# Side-chain replacements in a nanobody against UPF0235 protein JSS10_06380

The target was UPF0235 protein JSS10_06380, from the PVC group: MILTVKVVPRARKNEIAGYENGILKVRLKAVPEKGQANEELIDFLAEELELPKSSLTLVRGRTGRLKHVKIEGLDETQFLKRYV

The starting binder was a nanobody (VHH): QVQLVESGGGLVQAGGSLRLSCAASGFTFSSKIMGWYRQAPGKEREFVAAILTSVGVTYYADSVKGRFTISRDNAKNTVYLQMNSLKPEDTAVYYCAVKLNFTTGRRGSYDYWGQGTQVTVSS

The two are predicted to dock like this:
Amino acid sequence: MILTVKVVPRARKNEIAGYENGILKVRLKAVPEKGQANEELIDFLAEELELPKSSLTLVRGRTGRLKHVKIEGLDETQFLKRYV
Amino acid sequence: QVQLVESGGGLVQAGGSLRLSCAASGFTFSSKIMGWYRQAPGKEREFVAAILTSVGVTYYADSVKGRFTISRDNAKNTVYLQMNSLKPEDTAVYYCAVKLNFTTGRRGSYDYWGQGTQVTVSS
Repeated sequence: MILTVKVVPRARKNEIAGYENGILKVRLKAVPEKGQANEELIDFLAEELELPKSSLTLVRGRTGRLKHVKIEGLDETQFLKRYV
Repeated sequence: QVQLVESGGGLVQAGGSLRLSCAASGFTFSSKIMGWYRQAPGKEREFVAAILTSVGVTYYADSVKGRFTISRDNAKNTVYLQMNSLKPEDTAVYYCAVKLNFTTGRRGSYDYWGQGTQVTVSS
């Protein structure tokens, strides 16, 4: 699946902050420089979704706060199941 | 004030169909998990089906998969449960529930519940 993520950097902790209009809001401790937020986002999502890092790819939004993450081996139903 | 009002329950013979409705008010309907749970007398409340209202993605308990369909109408702030091929073991009070911020809190924890609607399936 493709997961649309809005990143809020310089947070106190890494956390999912909400989901609105199909966009997952994620707070990250990383500063927004030298790709640290992108790498930390992939690490955080892999841990949260219990997936290998290699199954997650940032496909859009490398320089912006709105990012599109391709997730191999997870579909929208499996995503929903985690929260029901 | 959040309200969930179920309707559409009743008595039906085995093999029949019913459509339940859950009218929602008091919150922004989109981007929520809404679901149906049921409770038979003397049993624990069990999960039936859920929908993510923003995109319409669904998830079903194995016991109802293929027979029940959850849907939503965002314009009417309403979730539906179409129940086909009903069996006596589907007899229960059916509850509508919502997670307002479903990415926080624990799995299976819903913020608000409706009053329930009785479904009785006779043999």

The site combined a target strand, around Ile16 to Glu20, with a helix running from Glu76 toward the terminal Val84. The nanobody's CDR1 reached both elements, CDR2 lay mostly along the helix, and CDR3 met the strand and the end of the helix. Target Tyr19, Leu80, Tyr83 and Val84 offered aromatic and aliphatic surface among charged neighbours.

All structures and outcomes here come from computational prediction rather than measurement, and real binding may differ. Numbering is sequential along each chain and follows no antibody scheme, and residues belong to the binder unless marked as the target's. Each variant was compared with the reference, meaning the best design up to that point.

## G108V

Replacing Gly108 in CDR3 with valine was predicted to impair binding. The glycine had formed a backbone-to-backbone hydrogen bond with target Val84, whereas the variant could not be placed reliably on the target. Glycine allows close approach and unusual backbone angles, either of which a side chain may have compromised. The starting design remained the reference.

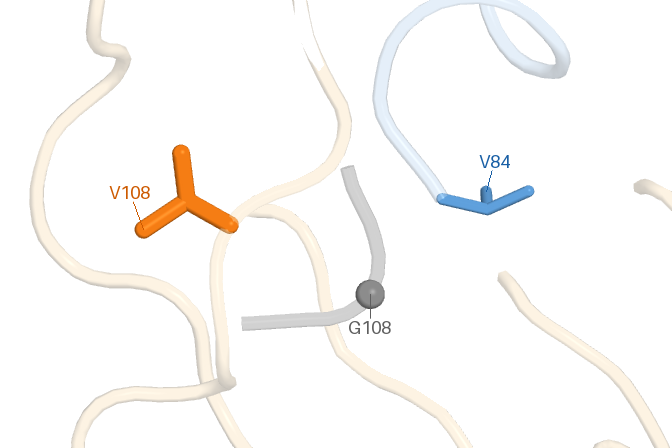
G108V beside target Val84, with the variant laid onto the earlier pose, the old side chain in gray, the new one in orange and the target in blue. Each close-up shows one of several predicted models, with close polar atoms joined by dashes; the description keeps to bonds found in a majority of the models.

## V57I

Computed binding went down with V57I in CDR2, and valine was retained. Val57 had rested against Glu76, Thr77 and Leu80 of the target helix. Isoleucine adds only a methylene group, so the fit there may have been tight, although the variant's complex was too uncertain to confirm this.

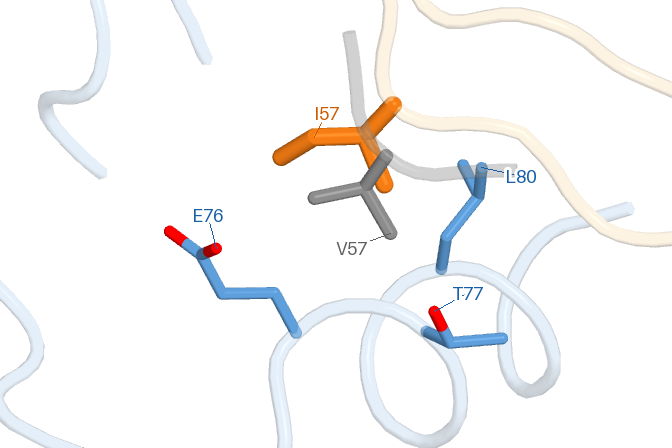
V57I with target Glu76, Thr77 and Leu80.

## V55M

The CDR2 replacement V55M was favored by the calculation. Val55 had only grazed target Tyr19, while methionine lay against target Glu76 and Phe79. Its longer, flexible side chain probably reached helix surface that valine could not. Elsewhere, Arg107 lost its hydrogen bond to the backbone of target Arg82. V55M was carried forward in the new reference.

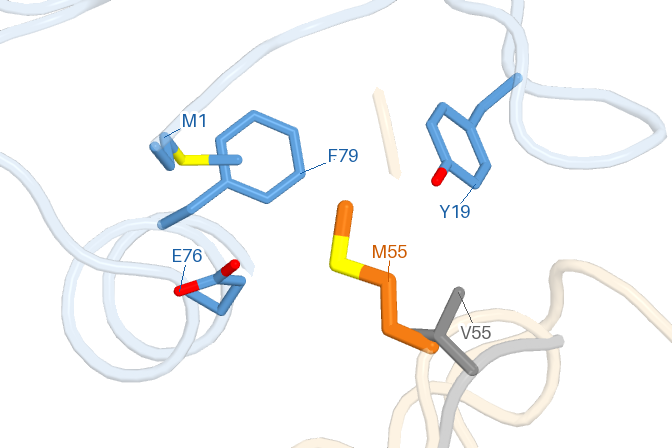
V55M with target Met1, Tyr19, Glu76 and Phe79.

## G108K

G108K gave a much poorer predicted binder and was discarded. Lysine leaned on target Val84, but the glycine's backbone hydrogen bond to that residue was gone. Phe47 gained contact with target Val84 and Phe102 with target Leu24, while Ser31 lost its packing against target Tyr19 and Thr103 against target Ile16. As with valine, a side chain here seems to have disturbed the fit of the backbone.

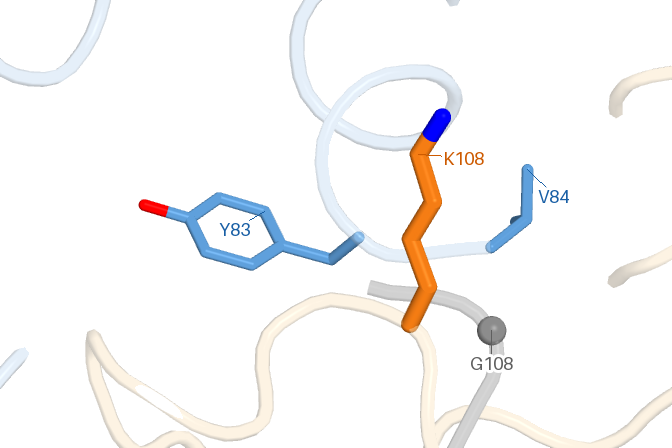
G108K near target Tyr83 and Val84, with the old binder laid onto the new pose.

## R107K

Computed binding was essentially unchanged by R107K in CDR3. Arginine had lain against target Arg82, whereas lysine merely brushed target Lys81 through Val84, and Thr103 picked up a contact with target Tyr83. Either the arginine contact contributed little or the new one offset its loss. The reference kept Arg107.

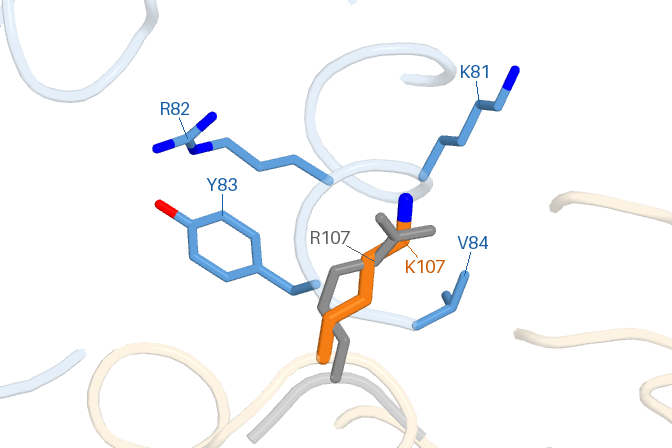
R107K with target Lys81, Arg82, Tyr83 and Val84.

## Y59L

The calculation rated Y59L, in CDR2, about level with the reference. Tyrosine had covered target Leu80, Lys81 and Val84. Leucine held on to the latter two, and framework Phe47 also came against target Val84. A smaller hydrophobic side chain apparently sufficed, but it offered no advantage and Tyr59 stayed.

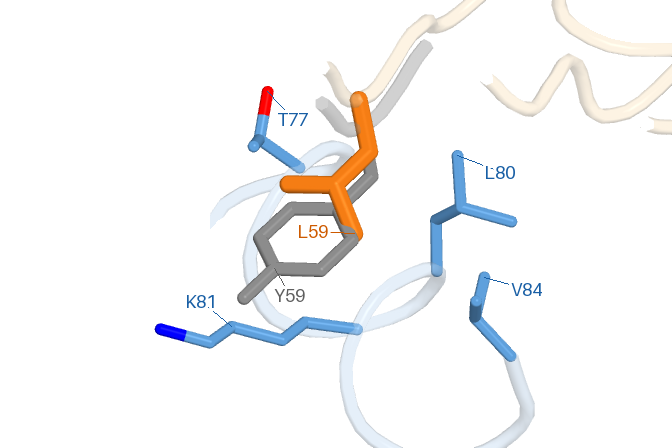
Y59L with target Thr77, Leu80, Lys81 and Val84.

## S54L

S54L in CDR2 was predicted to impair binding severely and was dropped. Ser54 had made only glancing contact with target Tyr19 and Gly22, yet the leucine variant had no dependable placement. A light contact need not mean spare room: the serine may have occupied a narrow space or helped shape its loop.

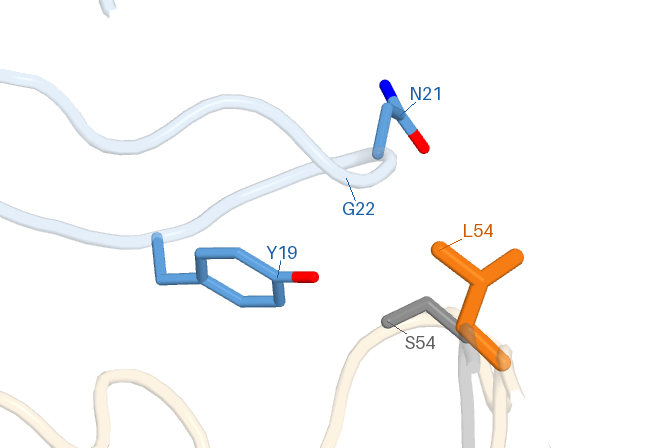
S54L with target Tyr19, Asn21 and Gly22.

## T58N

The CDR2 variant T58N was expected to be a weaker binder, so threonine stayed. Both residues sat at the fringe of the interface, skimming target Thr77 and Leu80, and the contacts do not explain the difference. Threonine's greater preference for an extended backbone is one possible reason.

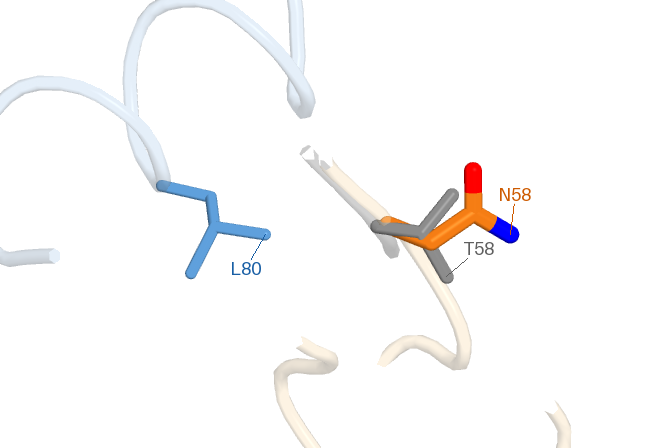
T58N beside target Leu80.

## S54K

With S54K, computed binding fell sharply, and the reference stood. The serine's light touch on target Tyr19 and Gly22 gave way to a complex that could not be modelled with confidence. Because charged lysine and nonpolar leucine fared alike, their bulk or the loss of serine was a likelier cause than charge.

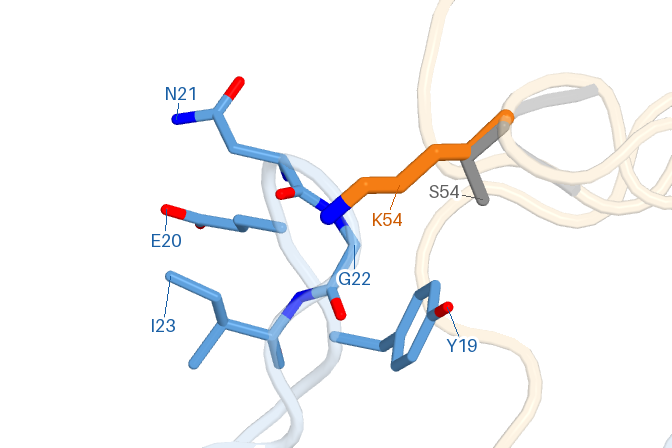
S54K laid onto the earlier pose, with target Tyr19 through Ile23.

## Y59W

Y59W was strongly disfavored by the calculation and was not kept. Tryptophan preserved the contacts with target Leu80, Lys81 and Val84, and added both packing against target Thr77 and a hydrogen bond to its backbone. Phe47 also met target Val84, and Thr103 met target Gly18.

Across the interface, however, Ser31 lost its contacts with target Tyr19 and Glu20 and its hydrogen bond to the backbone of target Asn21. Arg107 also came near the like charge of target Lys81. The larger ring may have shifted the whole nanobody, making local gains at the expense of CDR1.

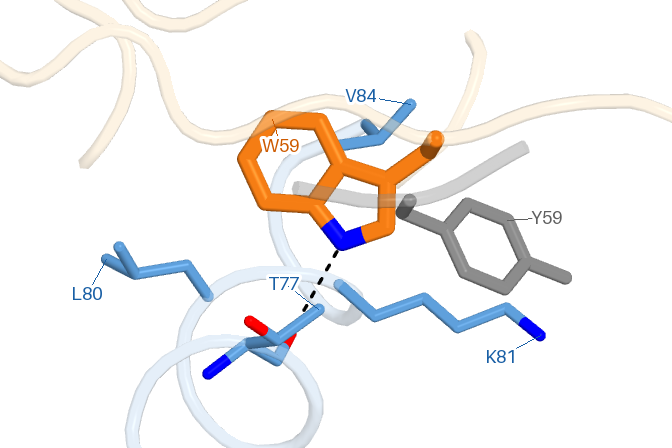
Y59W with target Thr77, Leu80, Lys81 and Val84.

## A50K

A50K in CDR2 produced a far poorer predicted binder, leaving the reference as it was. Ala50 had touched target Val84, and no trustworthy arrangement emerged with lysine. The replacement probably put a charge against nonpolar surface, where shedding its surrounding water would be costly.

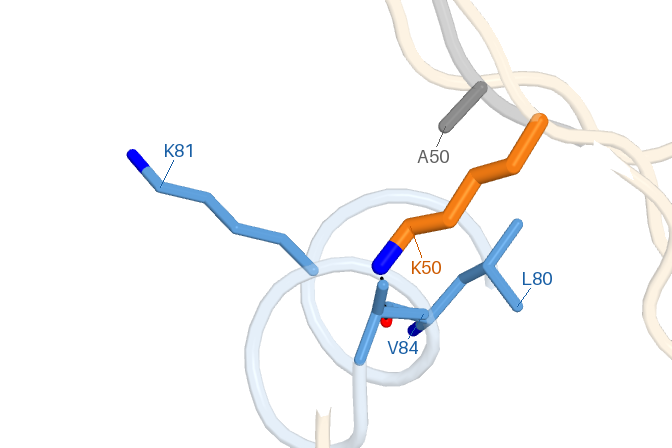
A50K with target Leu80, Lys81 and Val84.

## F102Y

Computed binding dropped steeply with F102Y in CDR3, and phenylalanine was retained. In the reference, Phe102 nestled among the rings of target Tyr19, Phe79 and Tyr83. The tyrosine variant's position was uncertain. Since the only addition was a hydroxyl, this aromatic pocket may have lacked either room or a hydrogen-bond partner for it.

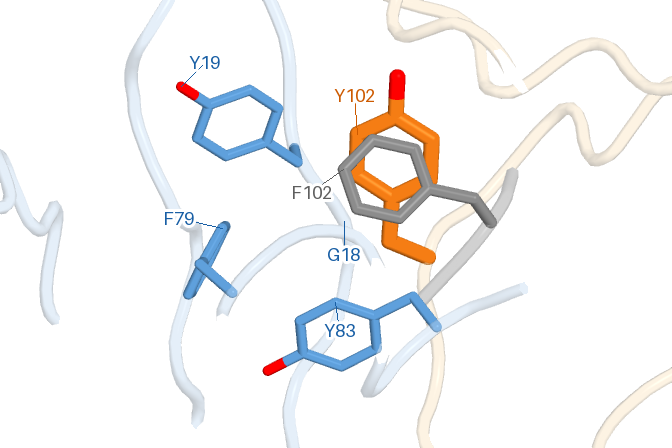
F102Y with target Gly18, Tyr19, Phe79 and Tyr83.

## V57Q

V57Q was expected to be a much weaker binder and was set aside. Valine had contacted target Glu76, Thr77 and Leu80, but the glutamine variant found no convincing fit. Like isoleucine, glutamine is larger than valine, and bringing a polar amide toward target Leu80 may have added a further penalty.

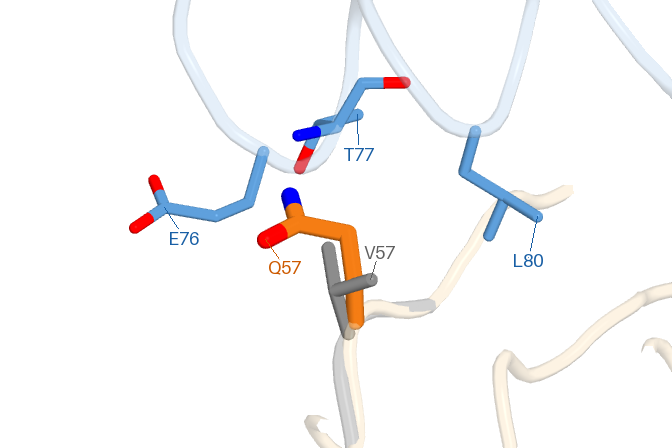
V57Q laid onto the earlier pose, with target Glu76, Thr77 and Leu80.

## L52F

The CDR2 replacement L52F was predicted to impair binding greatly. Leu52 had rested on target Tyr19, whereas phenylalanine met target Leu80 and Val84. Met55 gained contact with target Tyr19, and Tyr59 formed a hydrogen bond to the backbone of target Thr77. Ser31, though, lost its packing against target Tyr19 and its hydrogen bonds to the backbone of target Asn21 and Gly22. As with Y59W, a bulkier aromatic residue seemed to engage the helix while loosening CDR1. Leu52 stayed.

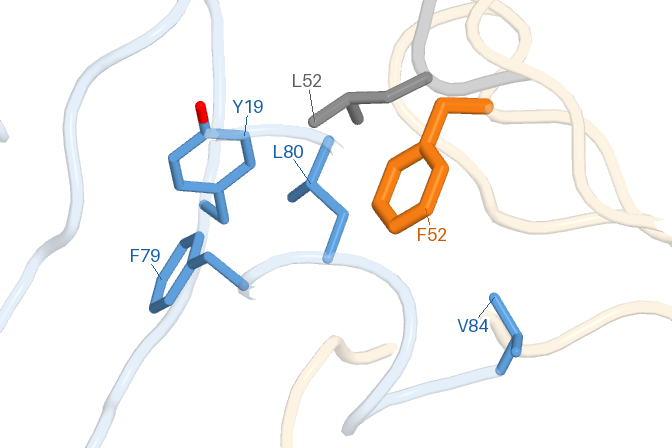
L52F with target Tyr19, Phe79, Leu80 and Val84.

## Y59D

The calculation heavily disfavored Y59D, and it was discarded. Tyrosine had spanned target Leu80, Lys81 and Val84, while the aspartate variant could not be positioned reliably. Although target Lys81 offered an opposite charge, the tolerance of leucine suggests that this position mainly supplied nonpolar surface, which a short carboxylate side chain cannot do.

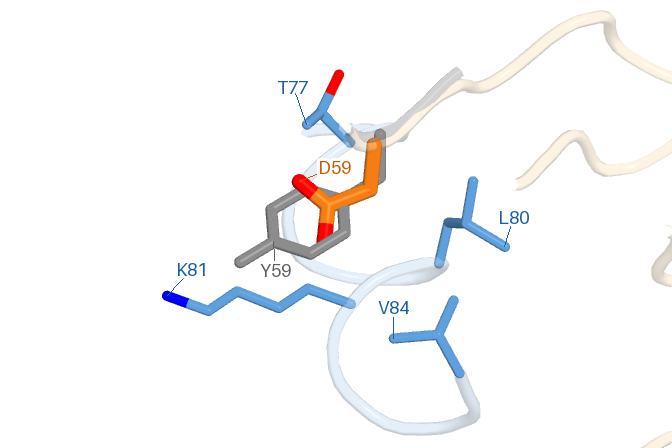
Y59D laid onto the earlier pose, with target Thr77, Leu80, Lys81 and Val84.

## S31Q

S31Q in CDR1 made a much poorer predicted binder. Serine had fitted against target Tyr19 and Glu20 and hydrogen-bonded to the backbone of target Asn21 and Gly22. Glutamine contacted target Glu20 and Asn21, bonding to both backbone and side chain of the latter, but gave up target Tyr19 and Gly22. Phe47 gained contact with target Val84. The longer side chain probably could not reproduce serine's close fit, and Ser31 was kept.

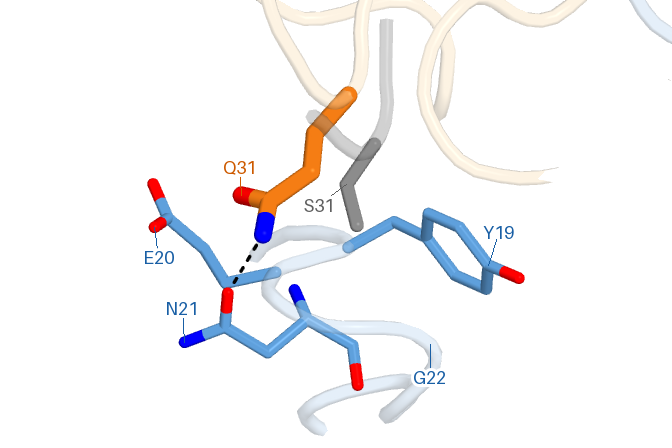
S31Q with target Tyr19, Glu20, Asn21 and Gly22.

## T103W

Computed binding went up with T103W in CDR3. Threonine had contacted only target Ile16. Tryptophan stretched along target Ile16, Ala17, Gly18 and Tyr19 and hydrogen-bonded to the backbone of target Ile16. With no side chain at target Gly18, the strand plausibly offered a flat surface suited to the broad indole ring.

Ser54 gained a hydrogen bond to target Tyr19, and Arg107 recovered its bond to the backbone of target Arg82. Ser31 lost its contact with target Glu20 and its bond to target Gly22. The new reference carried V55M and T103W.

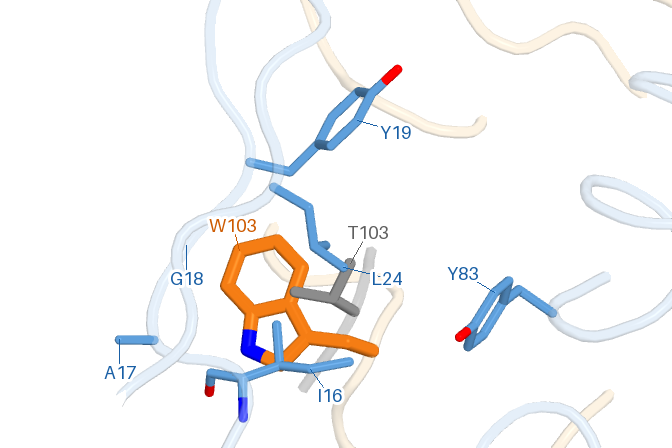
T103W with target Ile16 through Tyr19, Leu24 and Tyr83.

## A50L

A50L was predicted to improve binding. Alanine had reached only target Val84, while leucine met target Leu80, Tyr83 and Val84. It probably filled a nonpolar gap, which suggests that lysine's difficulty here had been more its charge than its size.

Phe47 gained contact with target Val84, Lys99 with target Tyr83 and Phe102 with target Leu49. In exchange, Leu52's packing and Ser54's hydrogen bond with target Tyr19 disappeared, as did Val57's contact with target Thr77. A50L joined V55M and T103W in the reference.

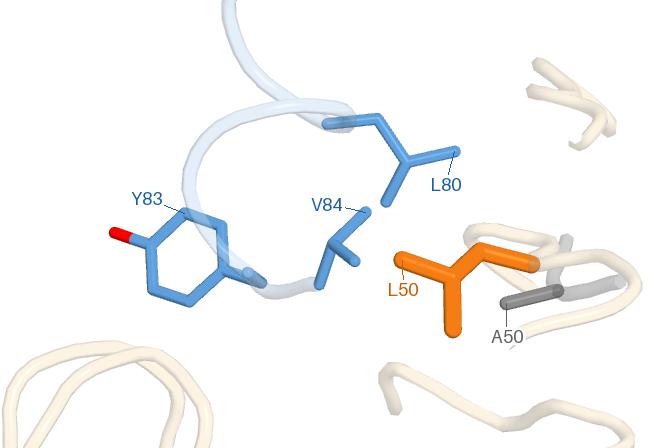
A50L with target Leu80, Tyr83 and Val84.

## S31K

The S31K variant was expected to bind far more weakly and was not adopted. In the reference, Ser31 lay against target Tyr19 and hydrogen-bonded to the backbone of target Tyr19 and Asn21. With lysine, the predicted complex was unreliable. Together with S31Q, this suggested that long side chains do not suit a position so close to the target's backbone.

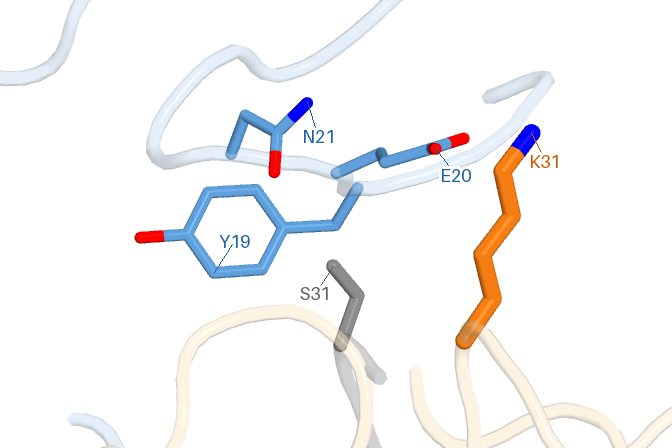
S31K with target Tyr19, Glu20 and Asn21.

## The resulting design

The best design overall carried A50L, V55M and T103W: QVQLVESGGGLVQAGGSLRLSCAASGFTFSSKIMGWYRQAPGKEREFVALILTSMGVTYYADSVKGRFTISRDNAKNTVYLQMNSLKPEDTAVYYCAVKLNFWTGRRGSYDYWGQGTQVTVSS

It was a far better predicted binder than the start, and its interface was modelled with confidence.

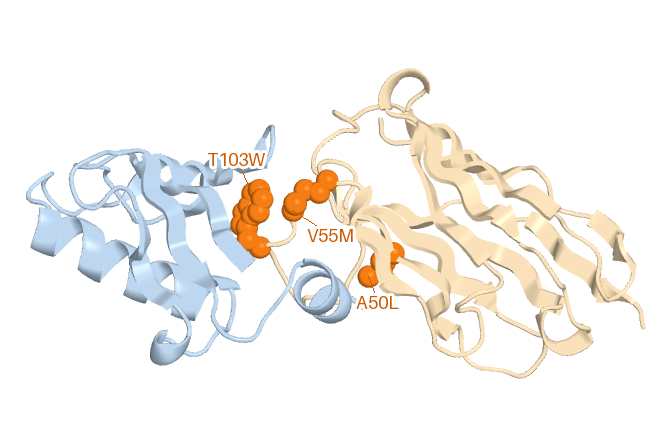
The whole final complex, with the target in pale blue, the binder in pale orange and the side chains from A50L, V55M and T103W as orange spheres.

## What this target wants from a binder

The predictions favored well-fitted hydrophobic coverage of the target helix and chain end. Ile33, Phe47, Leu50 and Tyr59 gathered around target Leu80, Tyr83 and Val84, while Met55 and Val57 met target Glu76. Of the residues tried, leucine was preferred at position 50, flexible methionine at 55 and compact valine at 57. Position 59 accepted tyrosine or leucine.

In CDR3, the calculation favored aromatic rings: phenylalanine at 102, among target Tyr19, Leu24, Leu49, Phe79 and Tyr83, and tryptophan at 103, along the target strand. Lys99 and Tyr110 also engaged target Tyr83, though neither was varied. Arg107 finished with a salt bridge to target Glu50 and a hydrogen bond to the backbone of target Arg82, despite that residue's like charge. Lysine had served about equally at 107 in an earlier reference.

The predictions also favored keeping small residues at Ser31, Ser54 and Gly108, and leaving Thr58 alone. They disfavored charged or polar groups facing nonpolar target surface, as in A50K, V57Q, Y59D and F102Y, and bulkier aromatics at 52 and 59. Larger side chains were predicted to help where they appeared to fill available space while leaving Ser31 seated against target Tyr19 and Asn21.